The site on this target asks a binder to do two unlike jobs at once. One part is an exposed strand whose backbone can pair with a strand from the binder, with acidic side chains close by. The other is a short helical stretch whose proline, methionine and valine offer grease and little to hydrogen-bond with. A binder has to line up its backbone with the first and still fit snugly against the second.

The target is a bacterial cupin, a member of a large family named for its small barrel fold. No one has measured binding for anything described here: the structures and the effects on binding are all computed. The binder is a nanobody, and numbers simply count along each chain as shown, not by an antibody scheme.

Target sequence: MSTVMKKSFDNPDEVRAPDKANVSVCDLGGIAAAKLVLQPGWSWETCVKPMVGGESCQAKHVGTVISGQMAAKHNDGTEQVFGPGDVYVIEPGHNGWVVGNEEVIAFEFNSTAAQTYAKTD

Starting nanobody: QVQLQESGGGLVQAGGSLRLSCAASGNIFSILYEGWYRQAPGKEREFVASIPSTGITNYADSVKGRFTISRDNAKNTVYLQMNSLKPEDTAVYYCAVLVRLRGRRIVIGQYWGQGTQVTVSS

Structure prediction before any mutation:
């Protein structure tokens, strides 16, 4: 593995575009980075749950919002809204959704969502 | 790109059965998920059933025990066998698939059918 490695989200290793989402993934040799572009109306419950099942998202998310606003509500009742410049950790057992009419752009690093979104293998 | 051809809808009396088909064609390397959704007049589209590539099926509670989803990989076709139909099953049924497209780079996208009407008379 190179000691200084670069990739670009403009030429990603994978593109995953399930309903209302575009996720570009760069594999940095054991570290996954993702750029998430989520459209208004996106939610885990309506766009992801039908494909993966379960009552809530079990991925851990670590990232930051660049534009737009999104929210997460954990099964324990805790809820937060994230906007540009916010950094977040969202523990397994949550729902998430885009807030308002602006698309969300976010980056996630070394998260299970970056490794698994819209992936079945 | 990818096209879905749904068939098998129609009018049926309560207690009857229908089998929906959804054939996928086009720029397909592999199909990762297949699912059925439905939308009744004045209601939001709701999940009915799914079958991921791993073969572990999922069903909405309202259809468990009555509906069975299955797949023929050779034909890129997913089926929804609907038994013991009730008037509340009346809706437009939509096929949805998550597809890995052919190409050098991994590109995964979701595609929807045009819908097929199912009407269950009482």
């Amino acid at each position: 593995m190179s000691t200084v490695m670069k990739k670009s989200f403009d030429n990603p290793d994978e593109v995953r575009a399930p309903d209302k989402a575009n996720v570009s993934v760069c594999d940095l040799g054991g570290i996954a980075a993702a750029k998430l572009v989520l459209q208004p109306g996106w939610s885990w419950e309506t766009c992801v749950k039908p494909m993966v099942g379960g009552e809530s998202c079990q991925a851990k998310h670590v990232g930051t919002v660049i534009s737009g606003q999104m929210a997460a509500k954990h099964n324990d009742g805790t809820e937060q809204v994230f906007g540009p410049g916010d950094v977040y950790v969202i523990e397994p057992g949550h729902n998430g959704w885009v807030v308002g009419n602006e698309e969300v752009i976010a980056f996630e690093f070394n998260s299970t969502a970056a490794q698994t979104y819209a992936k079945t293998d | 790109q990818v096209q879905l051809q749904e068939s098998g809808g129609g009018l049926v009396q309560a207690g009857g059965s229908l089998r929906l088909s959804c054939a996928a064609s086009g720029n397909i390397f592999s199909i990762l998920y297949e699912g059925w959704y439905r939308q009744a007049p004045g209601k939001e589209r709701e999940f009915v059933a799914s079958i991921p590539s791993t073969g572990i099926t999922n069903y909405a509670d309202s259809v468990k025990g009555r509906f069975t989803i299955s797949r023929d990989n050779a034909k890129n076709t997913v089926y929804l066998q609907m038994n013991s139909l009730k008037p509340e099953d009346t809706a437009v049924y939509y096929c949805a698939v998550l597809v890995r497209l052919r190409g050098r780079r991994i590109v995964i996208g979701q595609y929807w059918g045009q819908g097929t009407q199912v009407t269950v008379s009482s």

In the starting model, the third CDR loop (CDR3) does most of the work. The backbones of I106, I108 and Q110 pair with target V15 and A17, while L98 reaches target P18, M51 and A118. On the helical side, Y33 in CDR1 sits against target M51, framework residues Y37 and F47 rest on target P50, and the S50 side chain hydrogen-bonds to the backbone of P50. Each mutant below carries one replacement, made on the running best, which at first is the starting design.

The first mutant is L32→I, in CDR1. L32 lies at the margin of the interface, with only slight contact to target A118 and T120. The mutant is less likely to bind, by the model. I32 has no reliably placed contacts to compare, and so little is touched before the change that the contacts don't explain the loss. The starting design stays the running best.

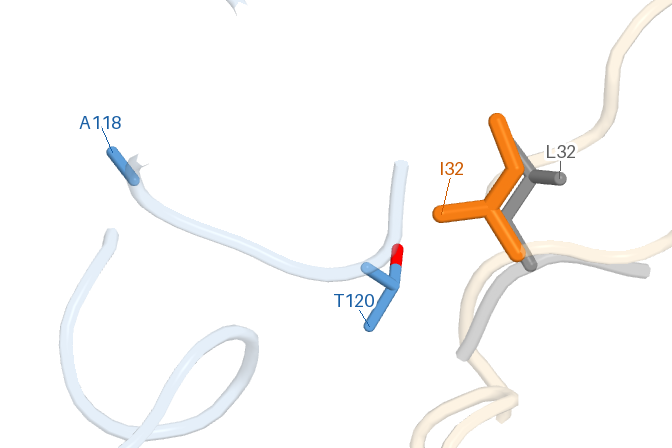
L32→I near target A118 and T120, with the old side chain in gray, the new one in orange and the target's residues in blue. Here and below, any dashes link polar atoms that lie close in one sampled model; the description keeps to bonds found in a majority of the models.

Next comes I106→V in CDR3. I106 lies against target E14, and its backbone hydrogen-bonds with that of V15. This replacement is expected to help, and the mutant becomes the running best. V106 keeps both contacts, while L98 lets go of target A118. The contact list therefore doesn't account for the gain; a slightly smaller greasy side chain may simply fit better beside E14.

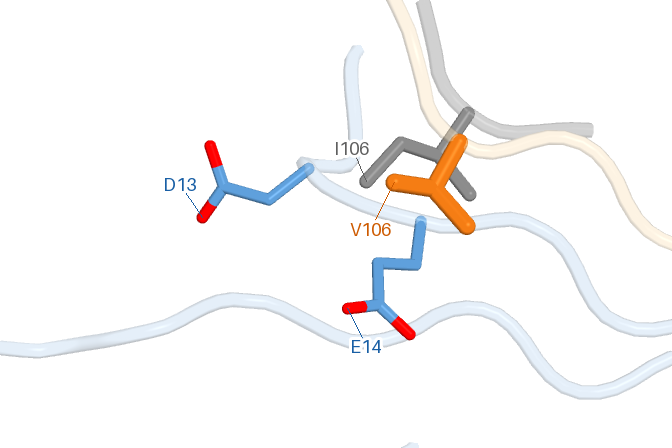
I106→V beside target D13 and E14.

One position along, V107→D puts an acid where a small greasy side chain has grazed target V15. Predicted binding is much weaker, and the running best is unchanged. The model doesn't settle on a dependable placement for the mutant, so there are no new contacts to read. A likely reason is that a charged side chain is a poor match for greasy V15.

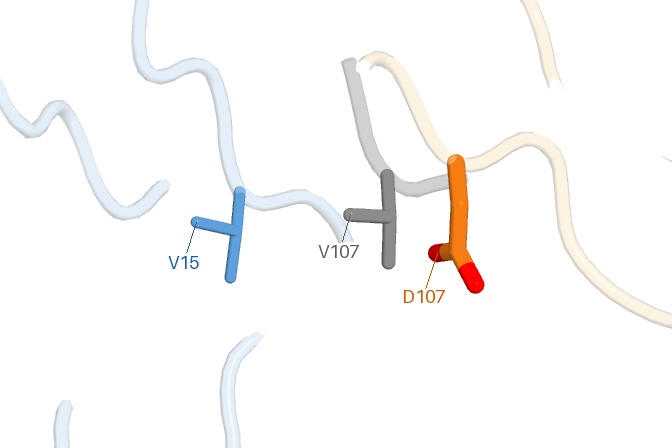
V107→D near target V15, with the mutant laid onto the earlier design's pose.

Q110→E changes a residue near the end of CDR3. The backbone of Q110 pairs with target A17, and its side chain lies against P18 and D19 and hydrogen-bonds to the backbone of D19. The mutant is expected to be a far weaker binder and is set aside. Its pose is too uncertain for contacts to be listed, but the new negative charge probably meets repulsion from the acid of D19.

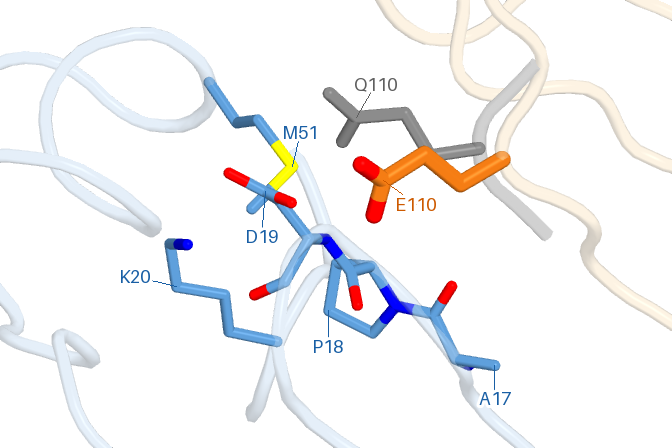
Q110→E near target A17, P18, D19, K20 and M51, with the mutant laid onto the earlier design's pose.

I108→L concerns the middle of the pairing strand. The backbone of I108 hydrogen-bonds with target V15 and A17, and its side chain covers part of R16. By the model, the mutant is far less likely to bind, so the running best stands. No trustworthy contacts are available for L108. Leucine is as greasy as isoleucine and about the same size, so neither property explains the drop, and its cause stays open.

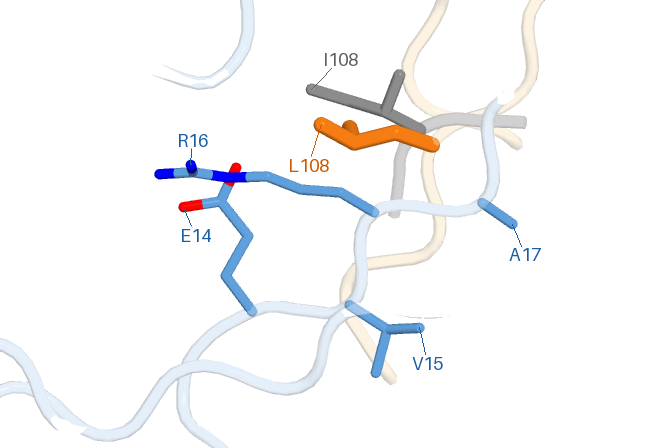
I108→L beside target E14, V15, R16 and A17.

V106→M returns to the position that now holds valine, which touches target E14 and pairs through its backbone with V15. This replacement is expected to hurt badly, and V106 is kept. The model gives no firm placement for M106. Methionine's longer side chain may be too much for the space beside E14.

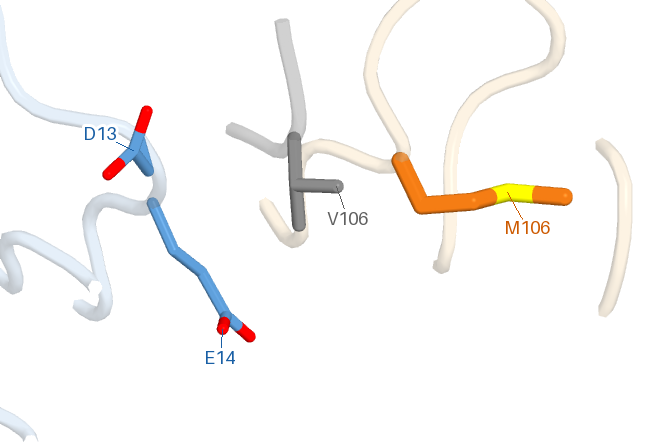
V106→M near target D13 and E14.

R105→K swaps one positive side chain for another in CDR3, where R105 lies against target D13. Predicted binding is essentially unchanged, so the running best remains as it is. K105 hydrogen-bonds to target N11 and to the backbone of P12 in place of the listed contact with D13. Lysine keeps the positive charge, which probably suits this acidic edge about as well.

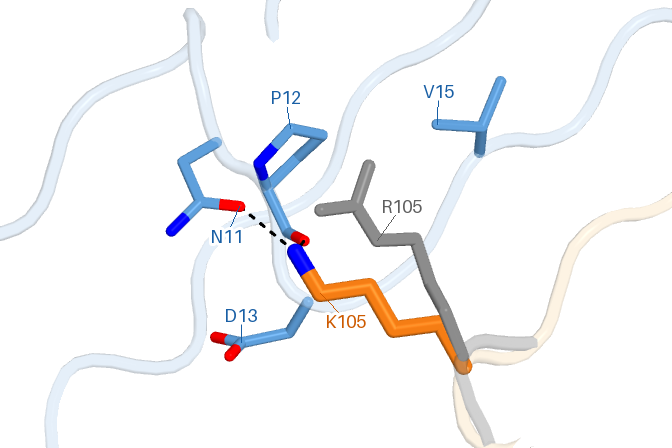
R105→K near target N11, P12, D13 and V15.

G109→R gives a side chain to a CDR3 position that has none. G109 only grazes target A17. The mutant is expected to be a stronger binder and becomes the running best, now carrying V106 and R109. R109 lies against A17, so the likely benefit is the added contact from a long side chain where glycine offers almost nothing.

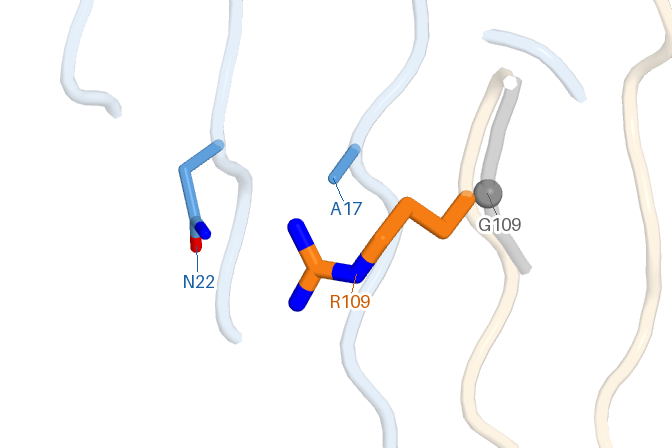
G109→R near target A17 and N22.

V107→Y tries an aromatic residue where V107 makes slight contact with target V15. The model sees no real difference in binding, and V107 is retained. Y107 does rest more fully against V15. Its ring is greasy enough to sit there, but the extra contact seems to bring no net benefit.

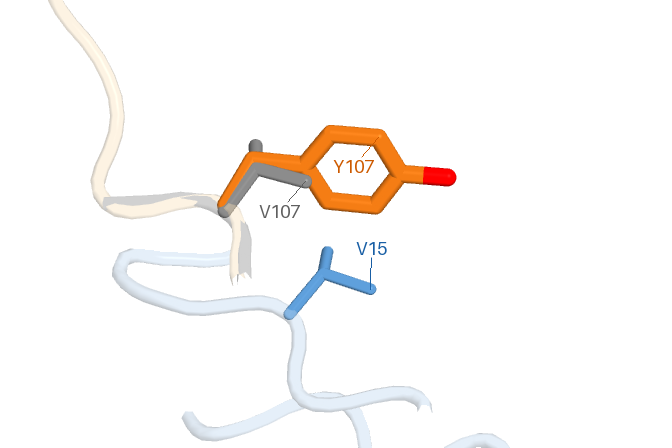
V107→Y beside target V15.

R109→P revisits the arginine that lies against target A17. Predicted binding falls steeply, and R109 stays in the running best. No contacts can be assigned to P109 with confidence. Proline's rigid ring restricts the backbone, which may upset a stretch whose neighbors, I108 and Q110, depend on backbone pairing.

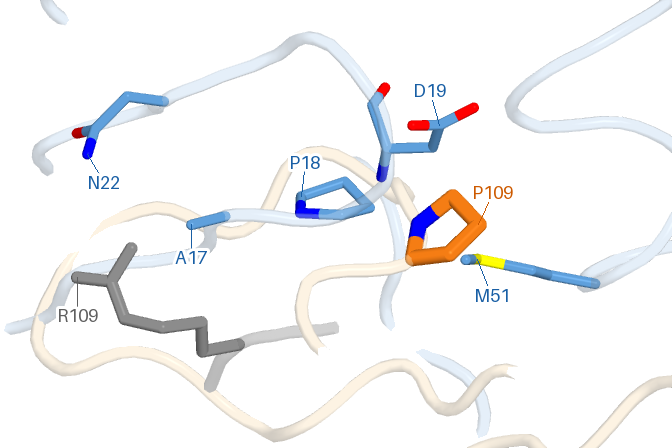
R109→P near target A17, P18, D19, N22 and M51, with the mutant laid onto the earlier design's pose.

I108→N places a polar amide at the middle of the strand, where I108 pairs through its backbone with target V15 and A17 and covers part of R16. The mutant is expected to be a weaker binder and isn't carried forward. Its backbone pairing survives, but the contact with R16 goes. Elsewhere, V107 gains contact with V15 and L98 loses P18. Asparagine is probably too polar to replace the greasy contact made by isoleucine.

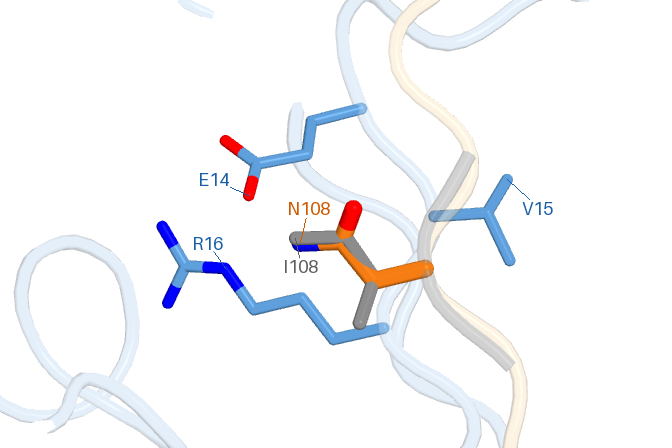
I108→N beside target E14, V15 and R16.

Y33→L moves to CDR1 and the helical side of the site, where Y33 touches target P50 and M51. By the model, this mutant is much less likely to bind, and Y33 is kept. L33 still meets M51 but no longer P50, and no other binder residue is seen to take up that contact. This may be part of the cost, though it looks like a small change for so large a drop.

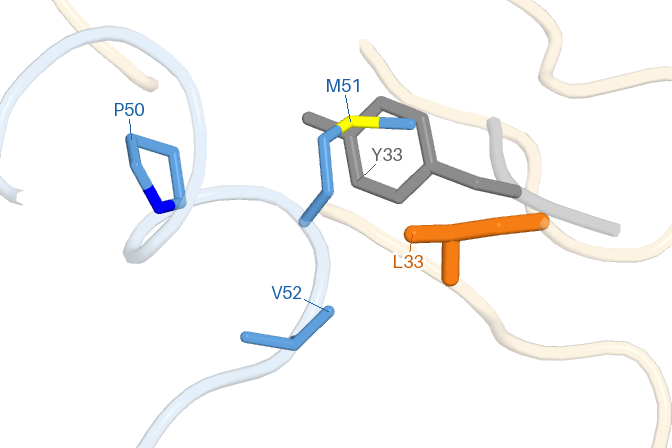
Y33→L near target P50, M51 and V52.

I108→V trims the strand's central side chain, which lies along target R16 while the backbone pairs with V15 and A17. Predicted binding holds level, and the running best keeps I108. V108 preserves every listed contact. Valine is a little smaller but just as greasy in character, which probably explains why so little changes.

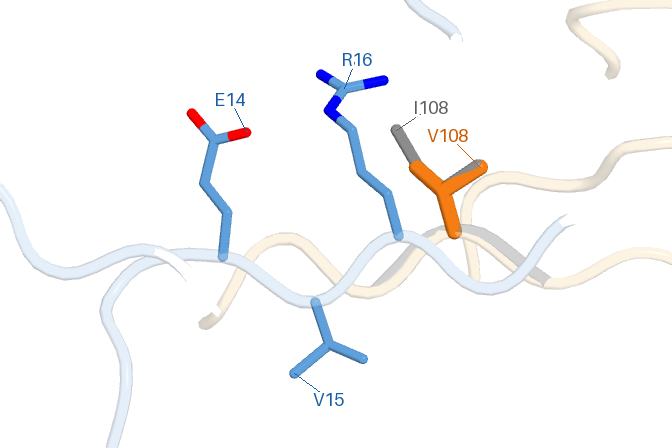
I108→V beside target E14, V15 and R16.

R105→W exchanges a positive side chain for a large aromatic one. In the running best, R105 lies against target P12 and D13. The replacement is expected to hurt severely and is dropped. W105 makes only faint contact with N11, P12 and D13. Tryptophan brings bulk but no charge to offer D13, a plausible reason for the loss.

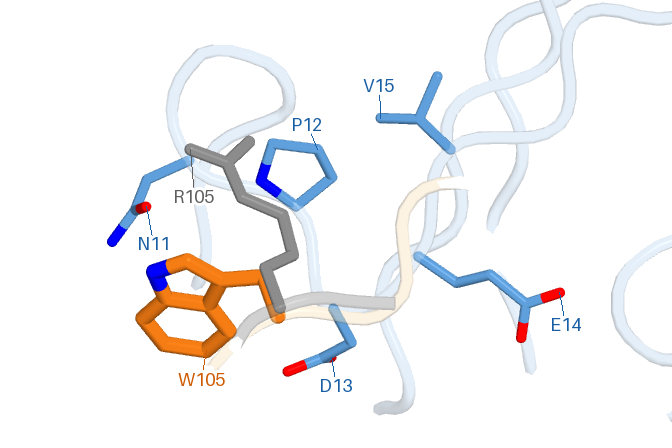
R105→W near target N11, P12, D13, E14 and V15.

Y33→R sets a long, positive side chain against the helical stretch, where Y33 touches target P50 and M51. Predicted binding is far weaker, so Y33 remains. R33 does find contacts: it hydrogen-bonds to the backbone of M51 and lies against M51 and V52. But L98 loses P18, and the Q110 side chain loses both its contacts with D19. A bulky charged group among greasy residues may cost more than its new hydrogen bond returns.

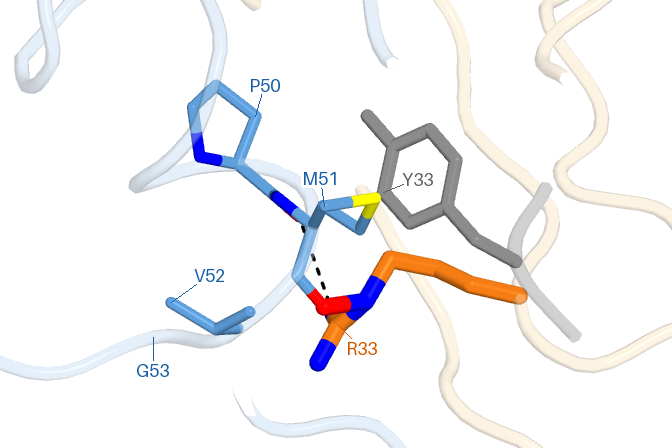
Y33→R near target P50, M51, V52 and G53.

I108→M puts a longer, flexible greasy side chain where I108 covers part of target R16 and pairs through its backbone with V15 and A17. The model rates the mutant about equal to the running best, which is left unchanged. M108 keeps all those contacts. V107 gains contact with V15, while the Q110 side chain loses its hydrogen bond to the backbone of D19; these shifts may roughly offset each other.

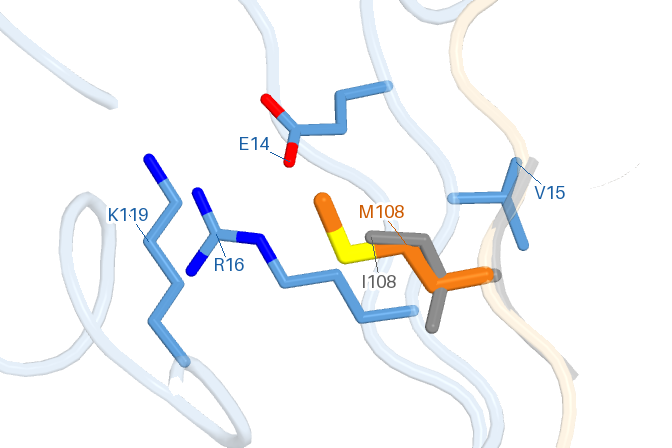
I108→M near target E14, V15, R16 and K119.

Y33→G removes the whole side chain that touches target P50 and M51. The mutant is far more likely to bind, by the model, and becomes the running best. G33 itself only brushes M51, but S50 now rests against P50, and P52 meets M51 and V52. The Q110 side chain gives up its hydrogen bond to the backbone of D19. Clearing the side chain probably leaves room for CDR2 to take over the greasy surface.

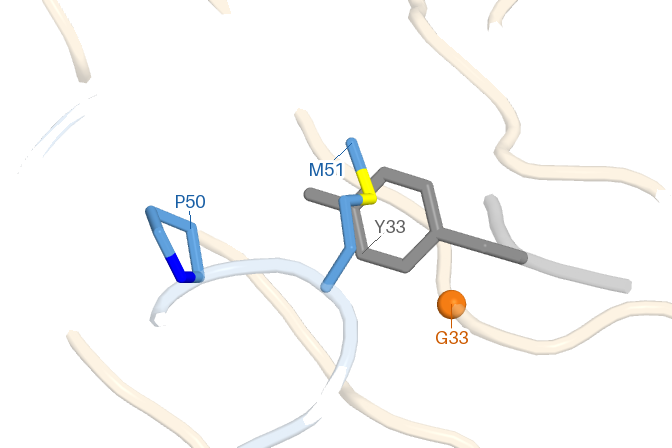
Y33→G near target P50 and M51.

The overall best is therefore the starting design with Y33→G, I106→V and G109→R, and its predicted binding is far stronger than at the start.

Final nanobody: QVQLQESGGGLVQAGGSLRLSCAASGNIFSILGEGWYRQAPGKEREFVASIPSTGITNYADSVKGRFTISRDNAKNTVYLQMNSLKPEDTAVYYCAVLVRLRGRRVVIRQYWGQGTQVTVSS

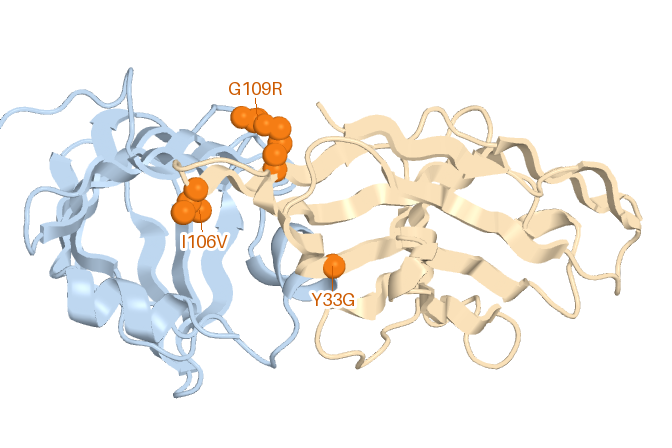
The whole final complex, with the target in pale blue, the binder in pale orange and the side chains that differ from the start as orange spheres.

What this target wants, as far as the predictions go, is a CDR3 strand that pairs with V15 and A17 through the backbones of positions 106, 108 and 110. Position 106 favors compact, greasy valine over isoleucine, and methionine fares badly. Position 108 accepts isoleucine, valine or methionine, while asparagine costs binding; leucine does too, for no clear reason, so greasiness alone is no guarantee. At 110, glutamine is favored and a negative charge next to D19 is best avoided.

Around that strand, position 105 calls for a positive side chain near D13, with arginine and lysine about equal and tryptophan a poor substitute. Position 107 tolerates valine or tyrosine against V15, but not an acid. Position 109 gains from arginine's reach to A17, and proline there is to be avoided.

On the helical side, the predictions favor glycine at position 33, with S50, P52, F47 and L98 covering P50, M51 and their neighbors. Tyrosine is second best there, and leucine and arginine do much worse. Because leucine is smaller than tyrosine yet fares worse, the lesson isn't that smaller is always better; it is that an empty position 33 seems to let CDR2 do the job. At position 32, leucine is preferred to isoleucine, though the contacts don't show why.